Binder changes against a VbhA domain antitoxin

The target is an antitoxin VbhA domain-containing protein from Zetaproteobacteria, possibly just one domain of it, and the starting design is a 93-residue minibinder. All structures and binding effects here come from modeling, and none has been checked by experiment.

Target sequence: MSHSEKTTYANADQWRAAAMARSLTIPAEISEQRQQAAACHNIQEGVTDSDTLLDQQLYIRGKMELDEYQEYLLFKHGQAG

Starting design: SEEERERSRRIRELVRFFKFIIRHAKIEARNEGADPDEIRRILRRLRAKMVKRFPDFAPDMDPGLVKLFRALLERALKDAEAEIEEEERREED

Here is the predicted structure of the unmutated complex.
Amino acid sequence: MSHSEKTTYANADQWRAAAMARSLTIPAEISEQRQQAAACHNIQEGVTDSDTLLDQQLYIRGKMELDEYQEYLLFKHGQAG
Amino acid sequence: SEEERERSRRIRELVRFFKFIIRHAKIEARNEGADPDEIRRILRRLRAKMVKRFPDFAPDMDPGLVKLFRALLERALKDAEAEIEEEERREED
């Protein structure tokens, strides 16, 4: 995948799988900060479903940055997908 | 109706995703040294993006549901802005 603007995915499952396969990493302290904020969000909003928790790992582990993650969620949960 | 309940559920889900996004956007902006006014601008841009993209994802929503979505997004934004002010006060101690 050379350019994000030219990359298209057939569905959200394919997008998530491709992103999880990326060799990208972020510093552990950044990933832990993301995990702590996600945990607070999940408690506050009552998020418990395993599918949403798995999606959050895309951002927490640095496989997607926030702009891509927002587009992914819109694609996954919008009727346009 | 069941269809209206499903549409309302989808709206609440999208707002929940927005809350996740703005919580993390605030943290990233603070880590980069943004001041509170810049953070507020970033969050408002994210809300505007959600409002702009909503018709692409829910073209079948009636005006009342669109109004609900916008109100819930605005409430989420106001709550995040209040948290920014509270965090500033605590850091001054």
């Amino acid at each position: 995948m050379s350019h994000s603007e030219k990359t298209t995915y057939a569905n959200a499952d394919q997008w998530r799988a491709a992103a999880m396969a990326r060799s990208l990493t972020i510093p552990a302290e950044i990933s832990e900060q993301r995990q702590q904020a996600a945990a607070c969000h999940n408690i506050q909003e009552g998020v418990t479903d395993s599918d949403t928790l798995l999606d959050q790992q895309l951002y927490i582990r640095g496989k997607m940055e926030l702009d891509e993650y927002q587009e992914y969620l819109l694609f996954k949960h919008g009727q346009a997908g | 109706s069941e269809e209206e309940r499903e549409r309302s559920r989808r709206i609440r889900e999208l707002v929940r995703f927005f809350k996740f996004i703005i919580r993390h956007a605030k943290i990233e902006a603070r880590n980069e040294g943004a001041d509170p006014d810049e953070i507020r601008r970033i969050l408002r841009r994210l809300r505007a993006k959600m409002v702009k993209r909503f018709p692409d994802f829910a073209p079948d929503m009636d005006p009342g549901l669109v109004k609900l979505f916008r109100a819930l997004l605005e409430r989420a934004l106001k709550d995040a802005e209040a948290e920014i002010e509270e965090e500033e006060r605590r850091e001054e101690d």

The binder uses two helices. In the first, F20 sits among target A38, H41, Q56, Y59 and Y69, while F17 and I21 lie along the target helix running from L66 to H77. Toward that binder helix's far end, R23, H24, I27, E28 and N31 face the target's Q33 to Q44 stretch and Y59. The second binder helix sets K49, M50, R53 and F57 against target Q70, E71, L74 and G78.

Each candidate is compared with the parent sequence, meaning the best design so far. Changes are always in the binder and come in pairs, so assigning an effect to either one is an inference.

1. I21F+R23F. Binder I21 rests against target L66, Y69 and Q70, while R23 lies along target A37, C40 and H41 and hydrogen-bonds to Q44. The pair is predicted to impair binding and is dropped. F21 trades target L66 for L73, and F23 keeps only A37 and C40. A poorer fit at 21 or the loss of polar contact at 23 could be responsible.

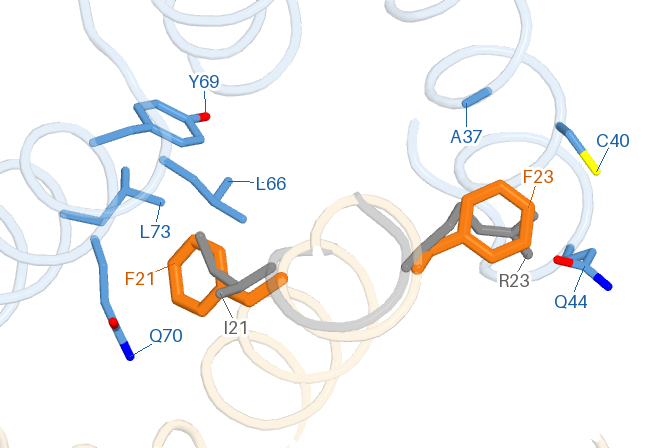
I21F and R23F near target A37, C40, Q44, L66, Y69, Q70 and L73, with old side chains gray, new ones orange and target residues blue. In every panel, a dashed line is a polar contact in that particular model; some don't hold up in repeat predictions, and the text doesn't count them.

2. R16Y+N31F. In the parent sequence, R16 touches target E45 and V47, and N31 hydrogen-bonds to target Q33. This candidate comes out behind in the prediction. Y16 keeps both neighbors, whereas F31 meets target I30 instead of Q33. Replacing an amide with a ring that cannot make that hydrogen bond is the likelier cost.

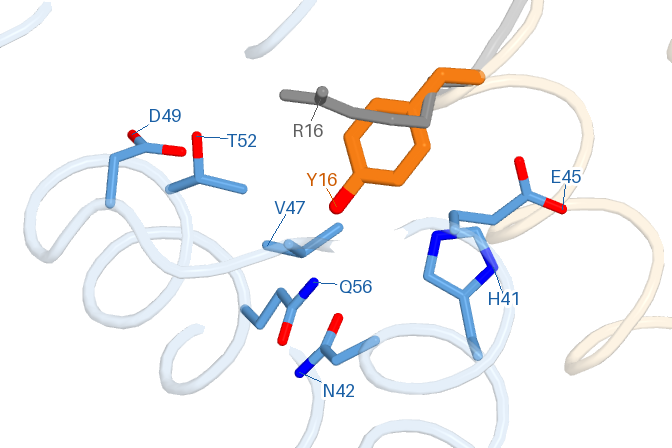
R16Y with target H41, N42, E45, V47, D49, T52 and Q56.

3. F17T+R23Q. Binder F17 contacts target L73 and H77, and R23 spans target A37 to Q44. Predicted binding is about the same, so the parent sequence stays. T17 retains only target L73, and Q23 hydrogen-bonds to the backbone of target A37. Binder L14 now reaches target L74 and H77, and R16 pairs with target D49, which may offset the shorter side chains.

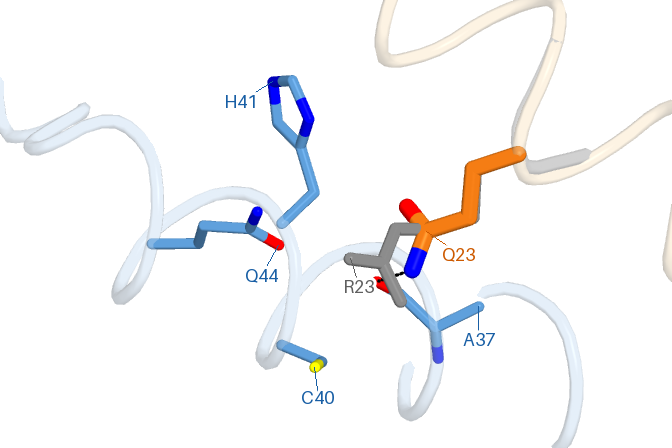
R23Q with target A37, C40, H41 and Q44.

4. R10K+F17W. Binder R10 only grazes target Q79, while F17 leans on target L73 and H77. The computed effect is neutral. K10 has no lasting contact. The larger W17 adds target T52, but binder I21 loses target Y69, so the extra surface may simply come at a neighbor's expense.

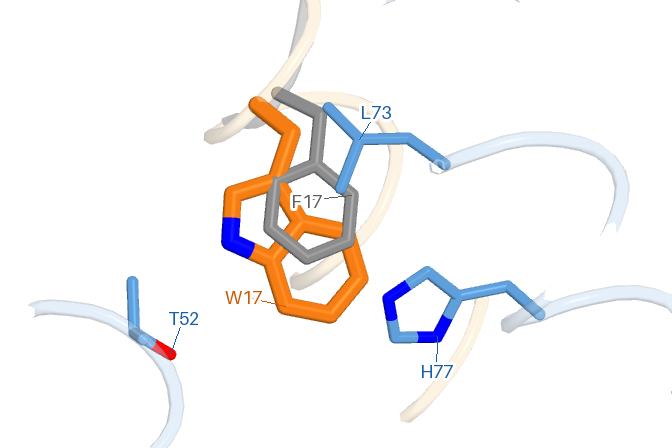
F17W with target T52, L73 and H77.

5. F20L+H24L. Binder F20 fills the pocket of target A38, H41, Q56, Y59 and Y69, and H24 touches target R34, A37, Y59 and L66. The candidate comes out level with the parent sequence in the prediction. L20 lets go of both tyrosines, while L24 keeps its neighbors except A37. Aliphatic side chains appear able to stand in for these rings.

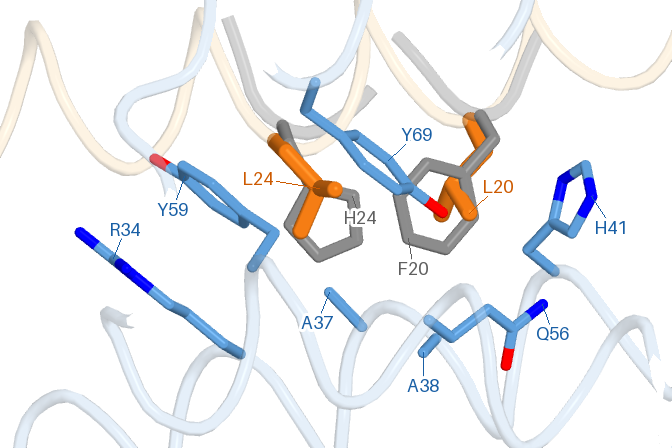
F20L and H24L with target R34, A37, A38, H41, Q56, Y59 and Y69.

6. K19S+E28K. Binder K19 forms a salt bridge with target E45. E28 forms one with target R34 and hydrogen-bonds to Y59, though it also sits near the like-charged target E65. The pair is computed to be unfavorable. S19 just brushes target H41, and K28 finds no steady partner. Both salt bridges are gone, and a lysine near R34 is plausibly repelled.

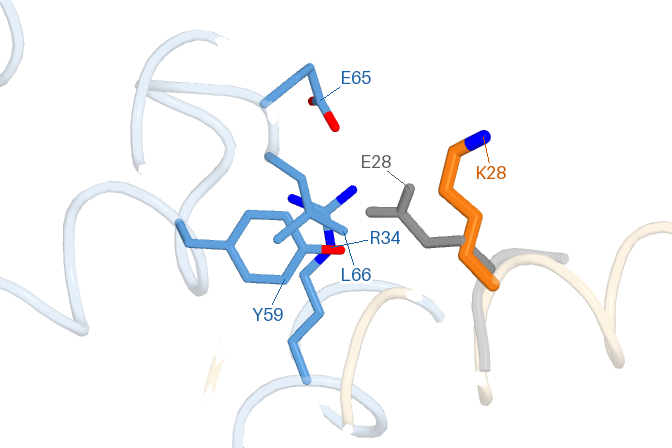
E28K with target R34, Y59, E65 and L66.

7. F17W+P59A. Binder F17 meets target L73 and H77, and the loop residue P59 touches target Q79. There is no appreciable shift in predicted binding. This time W17 lies against target Q70, L73 and L74, and A59 loses contact. Tryptophan settling differently than in candidate 4 suggests a loose site at 17.

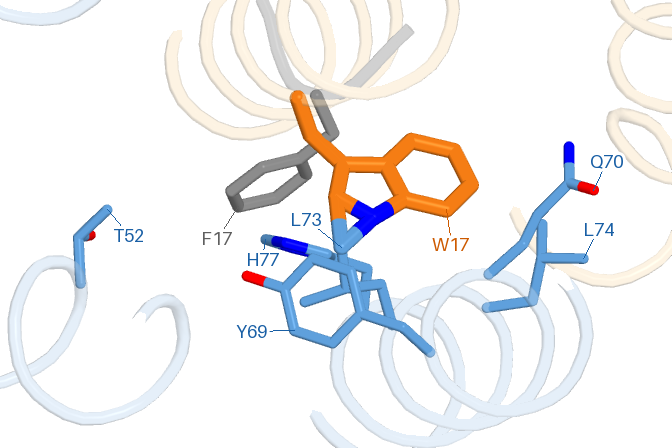
F17W with target T52, Y69, Q70, L73, L74 and H77.

8. R16K+K49E. Binder R16 lies beside target E45 and V47, while K49 touches target Q70 and pairs with E71. The prediction is essentially a tie. K16 hydrogen-bonds to the backbone of target E45, and E49 keeps only a faint contact with Q70. The charge reversal may be tolerated because binder R53 also pairs with target E71.

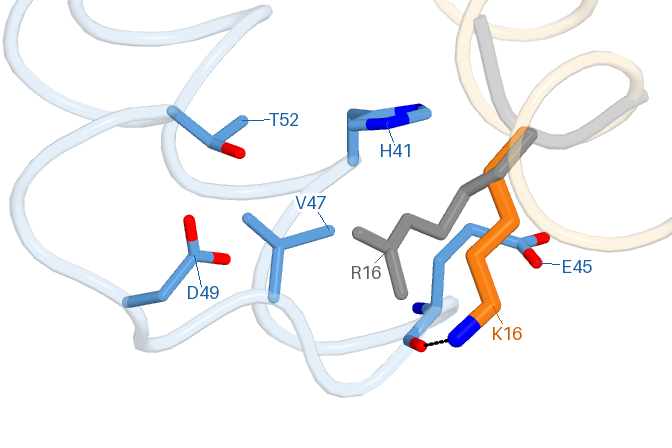
R16K with target H41, E45, V47, D49 and T52.

9. R16Y+I27H. Binder R16 contacts target E45 and V47, and I27 rests on target Q33. Binding is predicted to hold steady. Y16 adds target H41 and T52 and hydrogen-bonds to N42 and Q56, but binder K19 loses its salt bridge and H27 hardly reaches Q33. Gains and losses may cancel. Since Y16 is tolerated here, N31F looks more suspect in candidate 2.

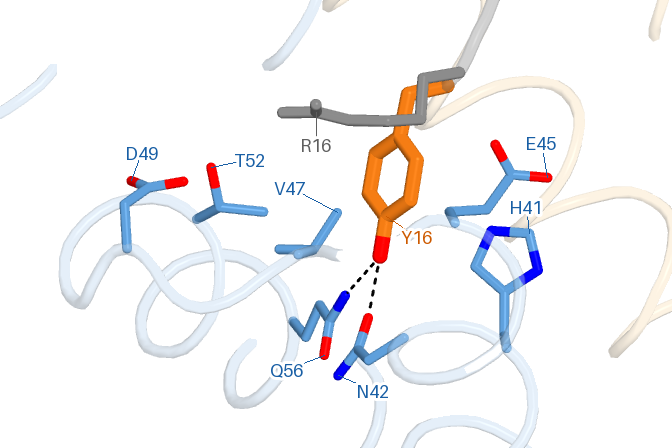
R16Y with target H41, N42, E45, V47, D49, T52 and Q56.

10. F20Y+K49R. Binder F20 occupies the pocket by target H41 and Y69, and K49 sits at target Q70 and E71. The pair is computed to make little difference. Y20 hydrogen-bonds to the backbone of target Q56 but loses Y59. R49 adds a salt bridge to target D67 and a hydrogen bond to Q70. New polar contacts displace bound water, which may explain the lack of net gain.

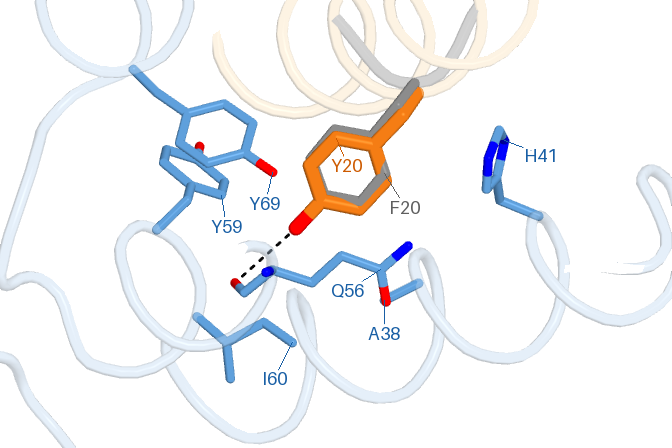
F20Y with target A38, H41, Q56, Y59, I60 and Y69.

11. F20Y+M50A. The same F20 pocket is involved, along with binder M50, which lies on target L74. Predicted binding barely moves. Y20 repeats its bond to the target Q56 backbone, while A50 only skims target Q70 and L74. Methionine's bulk seems dispensable in this combination.

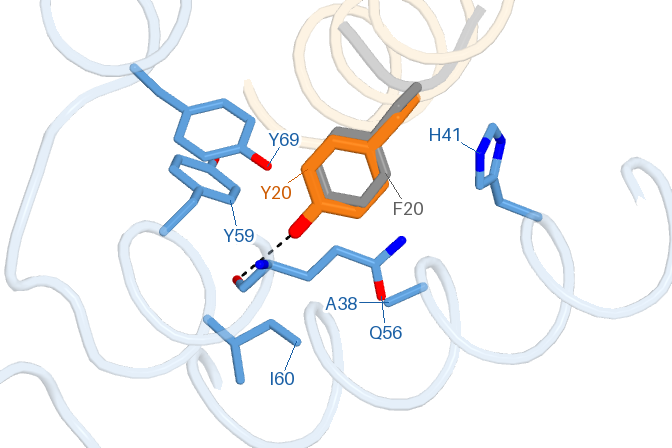
F20Y with target A38, H41, Q56, Y59, I60 and Y69.

12. F20Y+I27L. Here the pocket residue F20 changes together with I27, the neighbor of target Q33. The result is again even in the prediction. Y20 sits as before, and L27 leaves Q33 for a light touch on target A37. With different partners giving the same result, the added hydroxyl at 20 looks neutral.

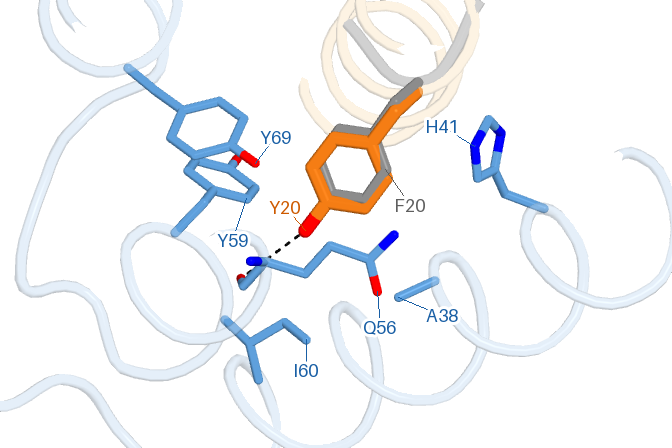
F20Y with target A38, H41, Q56, Y59, I60 and Y69.

13. I27V+E28Y. Binder I27 touches target Q33, and E28 engages target R34 and Y59. Predicted binding is much weaker. V27 scarcely meets target A37, while Y28 lodges among target A38, Y59, L66 and Y69, and binder I21 loses Y69. The new ring contacts apparently cannot replace the salt bridge to R34, and they may disturb how the helix sits.

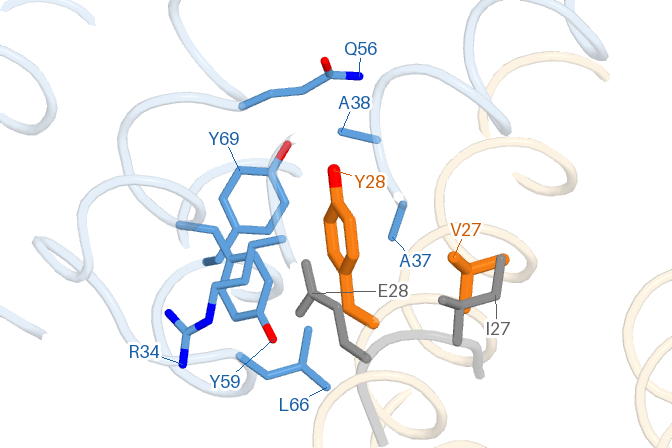
E28Y and I27V with target R34, A37, A38, Q56, Y59, L66 and Y69, the old binder overlaid on the new pose.

14. I21Q+E28R. Binder I21 covers target L66, Y69 and Q70, and E28 pairs with target R34. This candidate falls far behind in the prediction. Q21 makes only glancing contact with L66 and Q70, and R28 just reaches target Q33. A polar amide on a largely hydrophobic patch and a positive charge near R34 could both contribute.

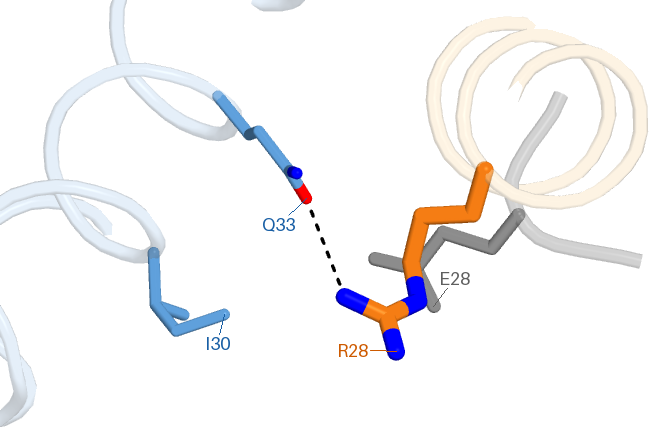
E28R with target I30 and Q33, the old binder overlaid on the new pose.

15. F20N+F57V. Binder F20 is surrounded by target A38, H41, Q56, Y59 and Y69, and F57 lies over target L74 and G78. The pair is predicted to improve binding and becomes the parent sequence. N20 touches H41 and hydrogen-bonds to Y69, while V57 keeps both neighbors. The backbone of binder L46 gains a hydrogen bond to target Q70. Smaller side chains may let the helices seat better, though neither change is tested alone.

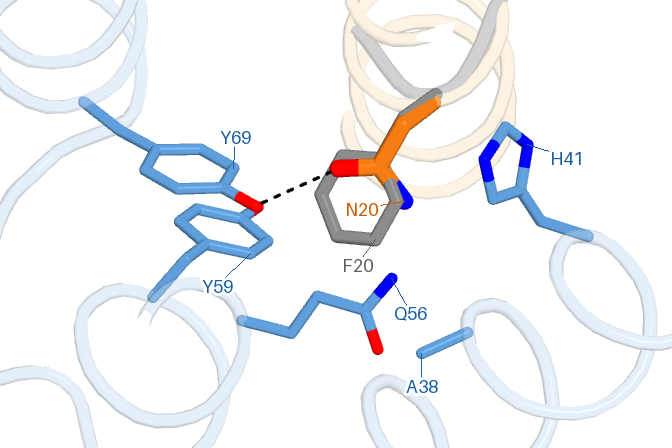
F20N with target A38, H41, Q56, Y59 and Y69.

16. F17M+I27V. In the new parent sequence, F17 contacts target L73, L74 and H77, and I27 still meets target Q33. The computed effect is negligible. M17 keeps both leucines, and V27 lightly touches target A37. Both positions seem permissive, which points toward E28Y as the main cost in candidate 13.

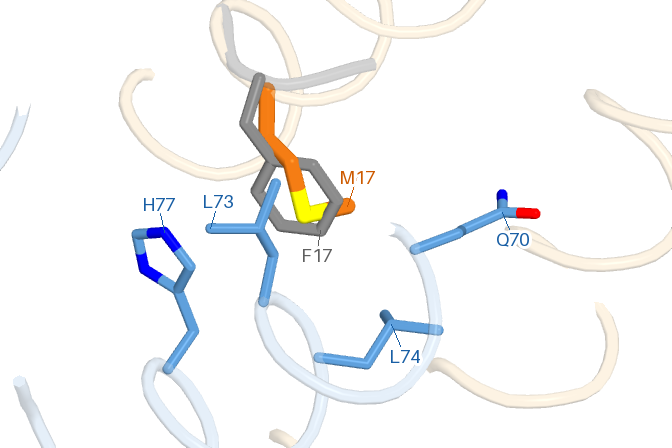
F17M with target Q70, L73, L74 and H77.

17. I21Y+K49N. Binder I21 sits on target L66, Y69 and Q70, while K49 touches target Q70 and pairs with E71. Predicted binding is weaker. Y21 hydrogen-bonds to Q70 but loses Y69, N49 loses the salt bridge, and binder R23 comes away from target C40 and H41. Since candidate 8 tolerates losing that bridge, the bulky ring at 21 is the likelier cause.

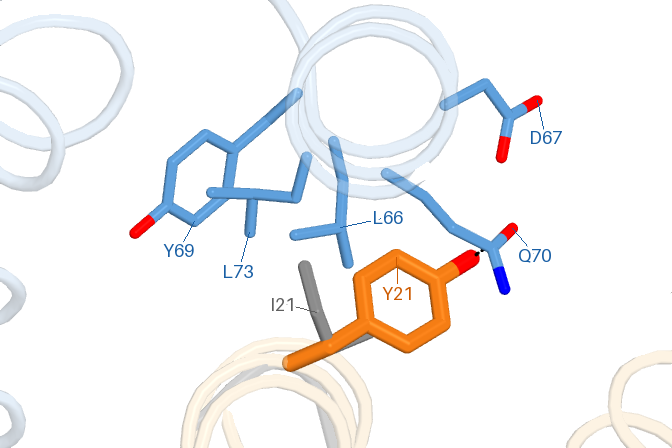
I21Y with target L66, D67, Y69, Q70 and L73.

18. L14R+R23K. Binder L14 rests against target H77, and R23 runs along target A37, C40 and H41 to hydrogen-bond with Q44. The pair is computed to be strongly unfavorable. The model cannot place the binder reliably, so there are no new contacts to explain why. Glutamine is tolerated at 23 in candidate 3, which casts some suspicion on putting a charge at 14.

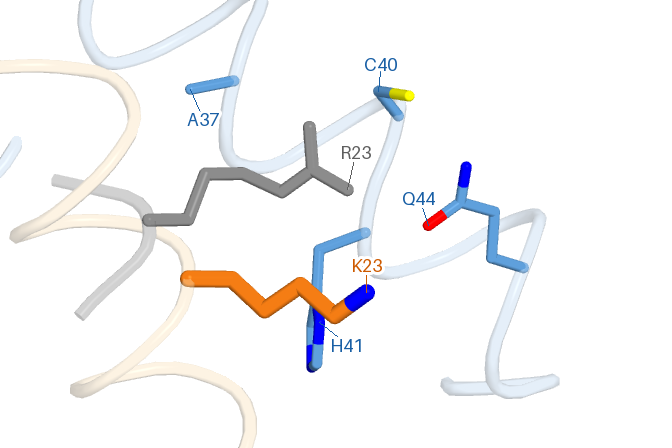
R23K with target A37, C40, H41 and Q44.

19. F17Y+I21L. Binder F17 touches target L73, L74 and H77, and I21 touches target L66, Y69 and Q70. This candidate comes out ahead in the prediction, and both changes are kept. L21 holds those neighbors and adds L73. Y17 keeps only L73, while binder R10, E13 and V57 pick up target H77. Leucine plausibly fits the patch better than isoleucine, although Y17 may share the credit.

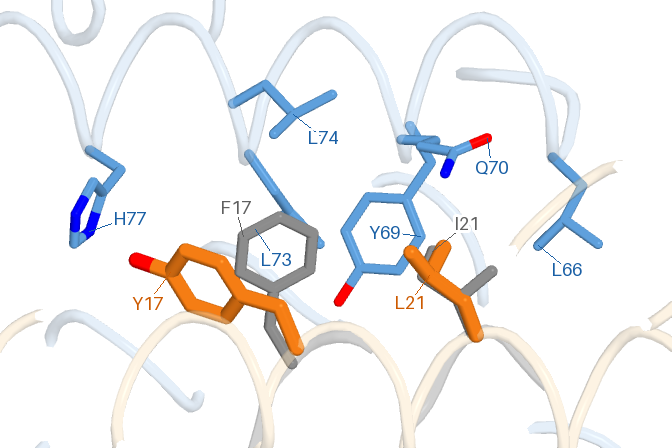
I21L and F17Y with target L66, Y69, Q70, L73, L74 and H77.

Candidate 19 is the best design overall, carrying F17Y+F20N+I21L+F57V relative to the start. Its predicted binding is stronger than the starting design's, and its interface is modeled with confidence.

Final design: SEEERERSRRIRELVRYFKNLIRHAKIEARNEGADPDEIRRILRRLRAKMVKRFPDVAPDMDPGLVKLFRALLERALKDAEAEIEEEERREED

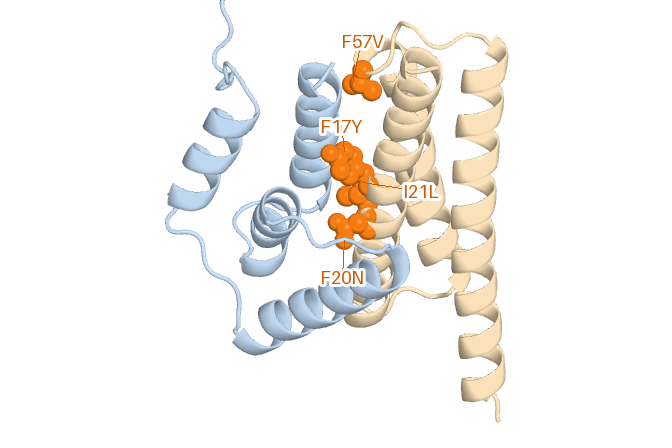
The final complex, with the target pale blue, the binder pale orange and side chains that differ from the start as orange spheres.

For this target, the predictions favor a medium-sized aliphatic side chain at binder position 21, against target L66, Y69, Q70 and L73, and an acid at 28, opposite target R34. Every candidate with an aromatic or glutamine at 21, or with lysine, arginine or tyrosine at 28, falls behind. They also favor asparagine at 20, hydrogen-bonded to target Y69, together with a compact valine at 57 over target L74, H77 and G78.

Around that core, the modeled results support keeping arginine at 23 for target Q44, although glutamine is tolerated, along with asparagine at 31 for target Q33 and leucine at 14 for target H77. Basic residues at 19, 49 and 53 complement target E45 and E71, though the bridges from 19 and 49 can each be lost without a predicted penalty. Positions 16, 17 and 27 accept varied side chains. The predictions argue against trading polar partners for large rings at 23, 28 or 31, and against expecting extra contacts alone to strengthen binding.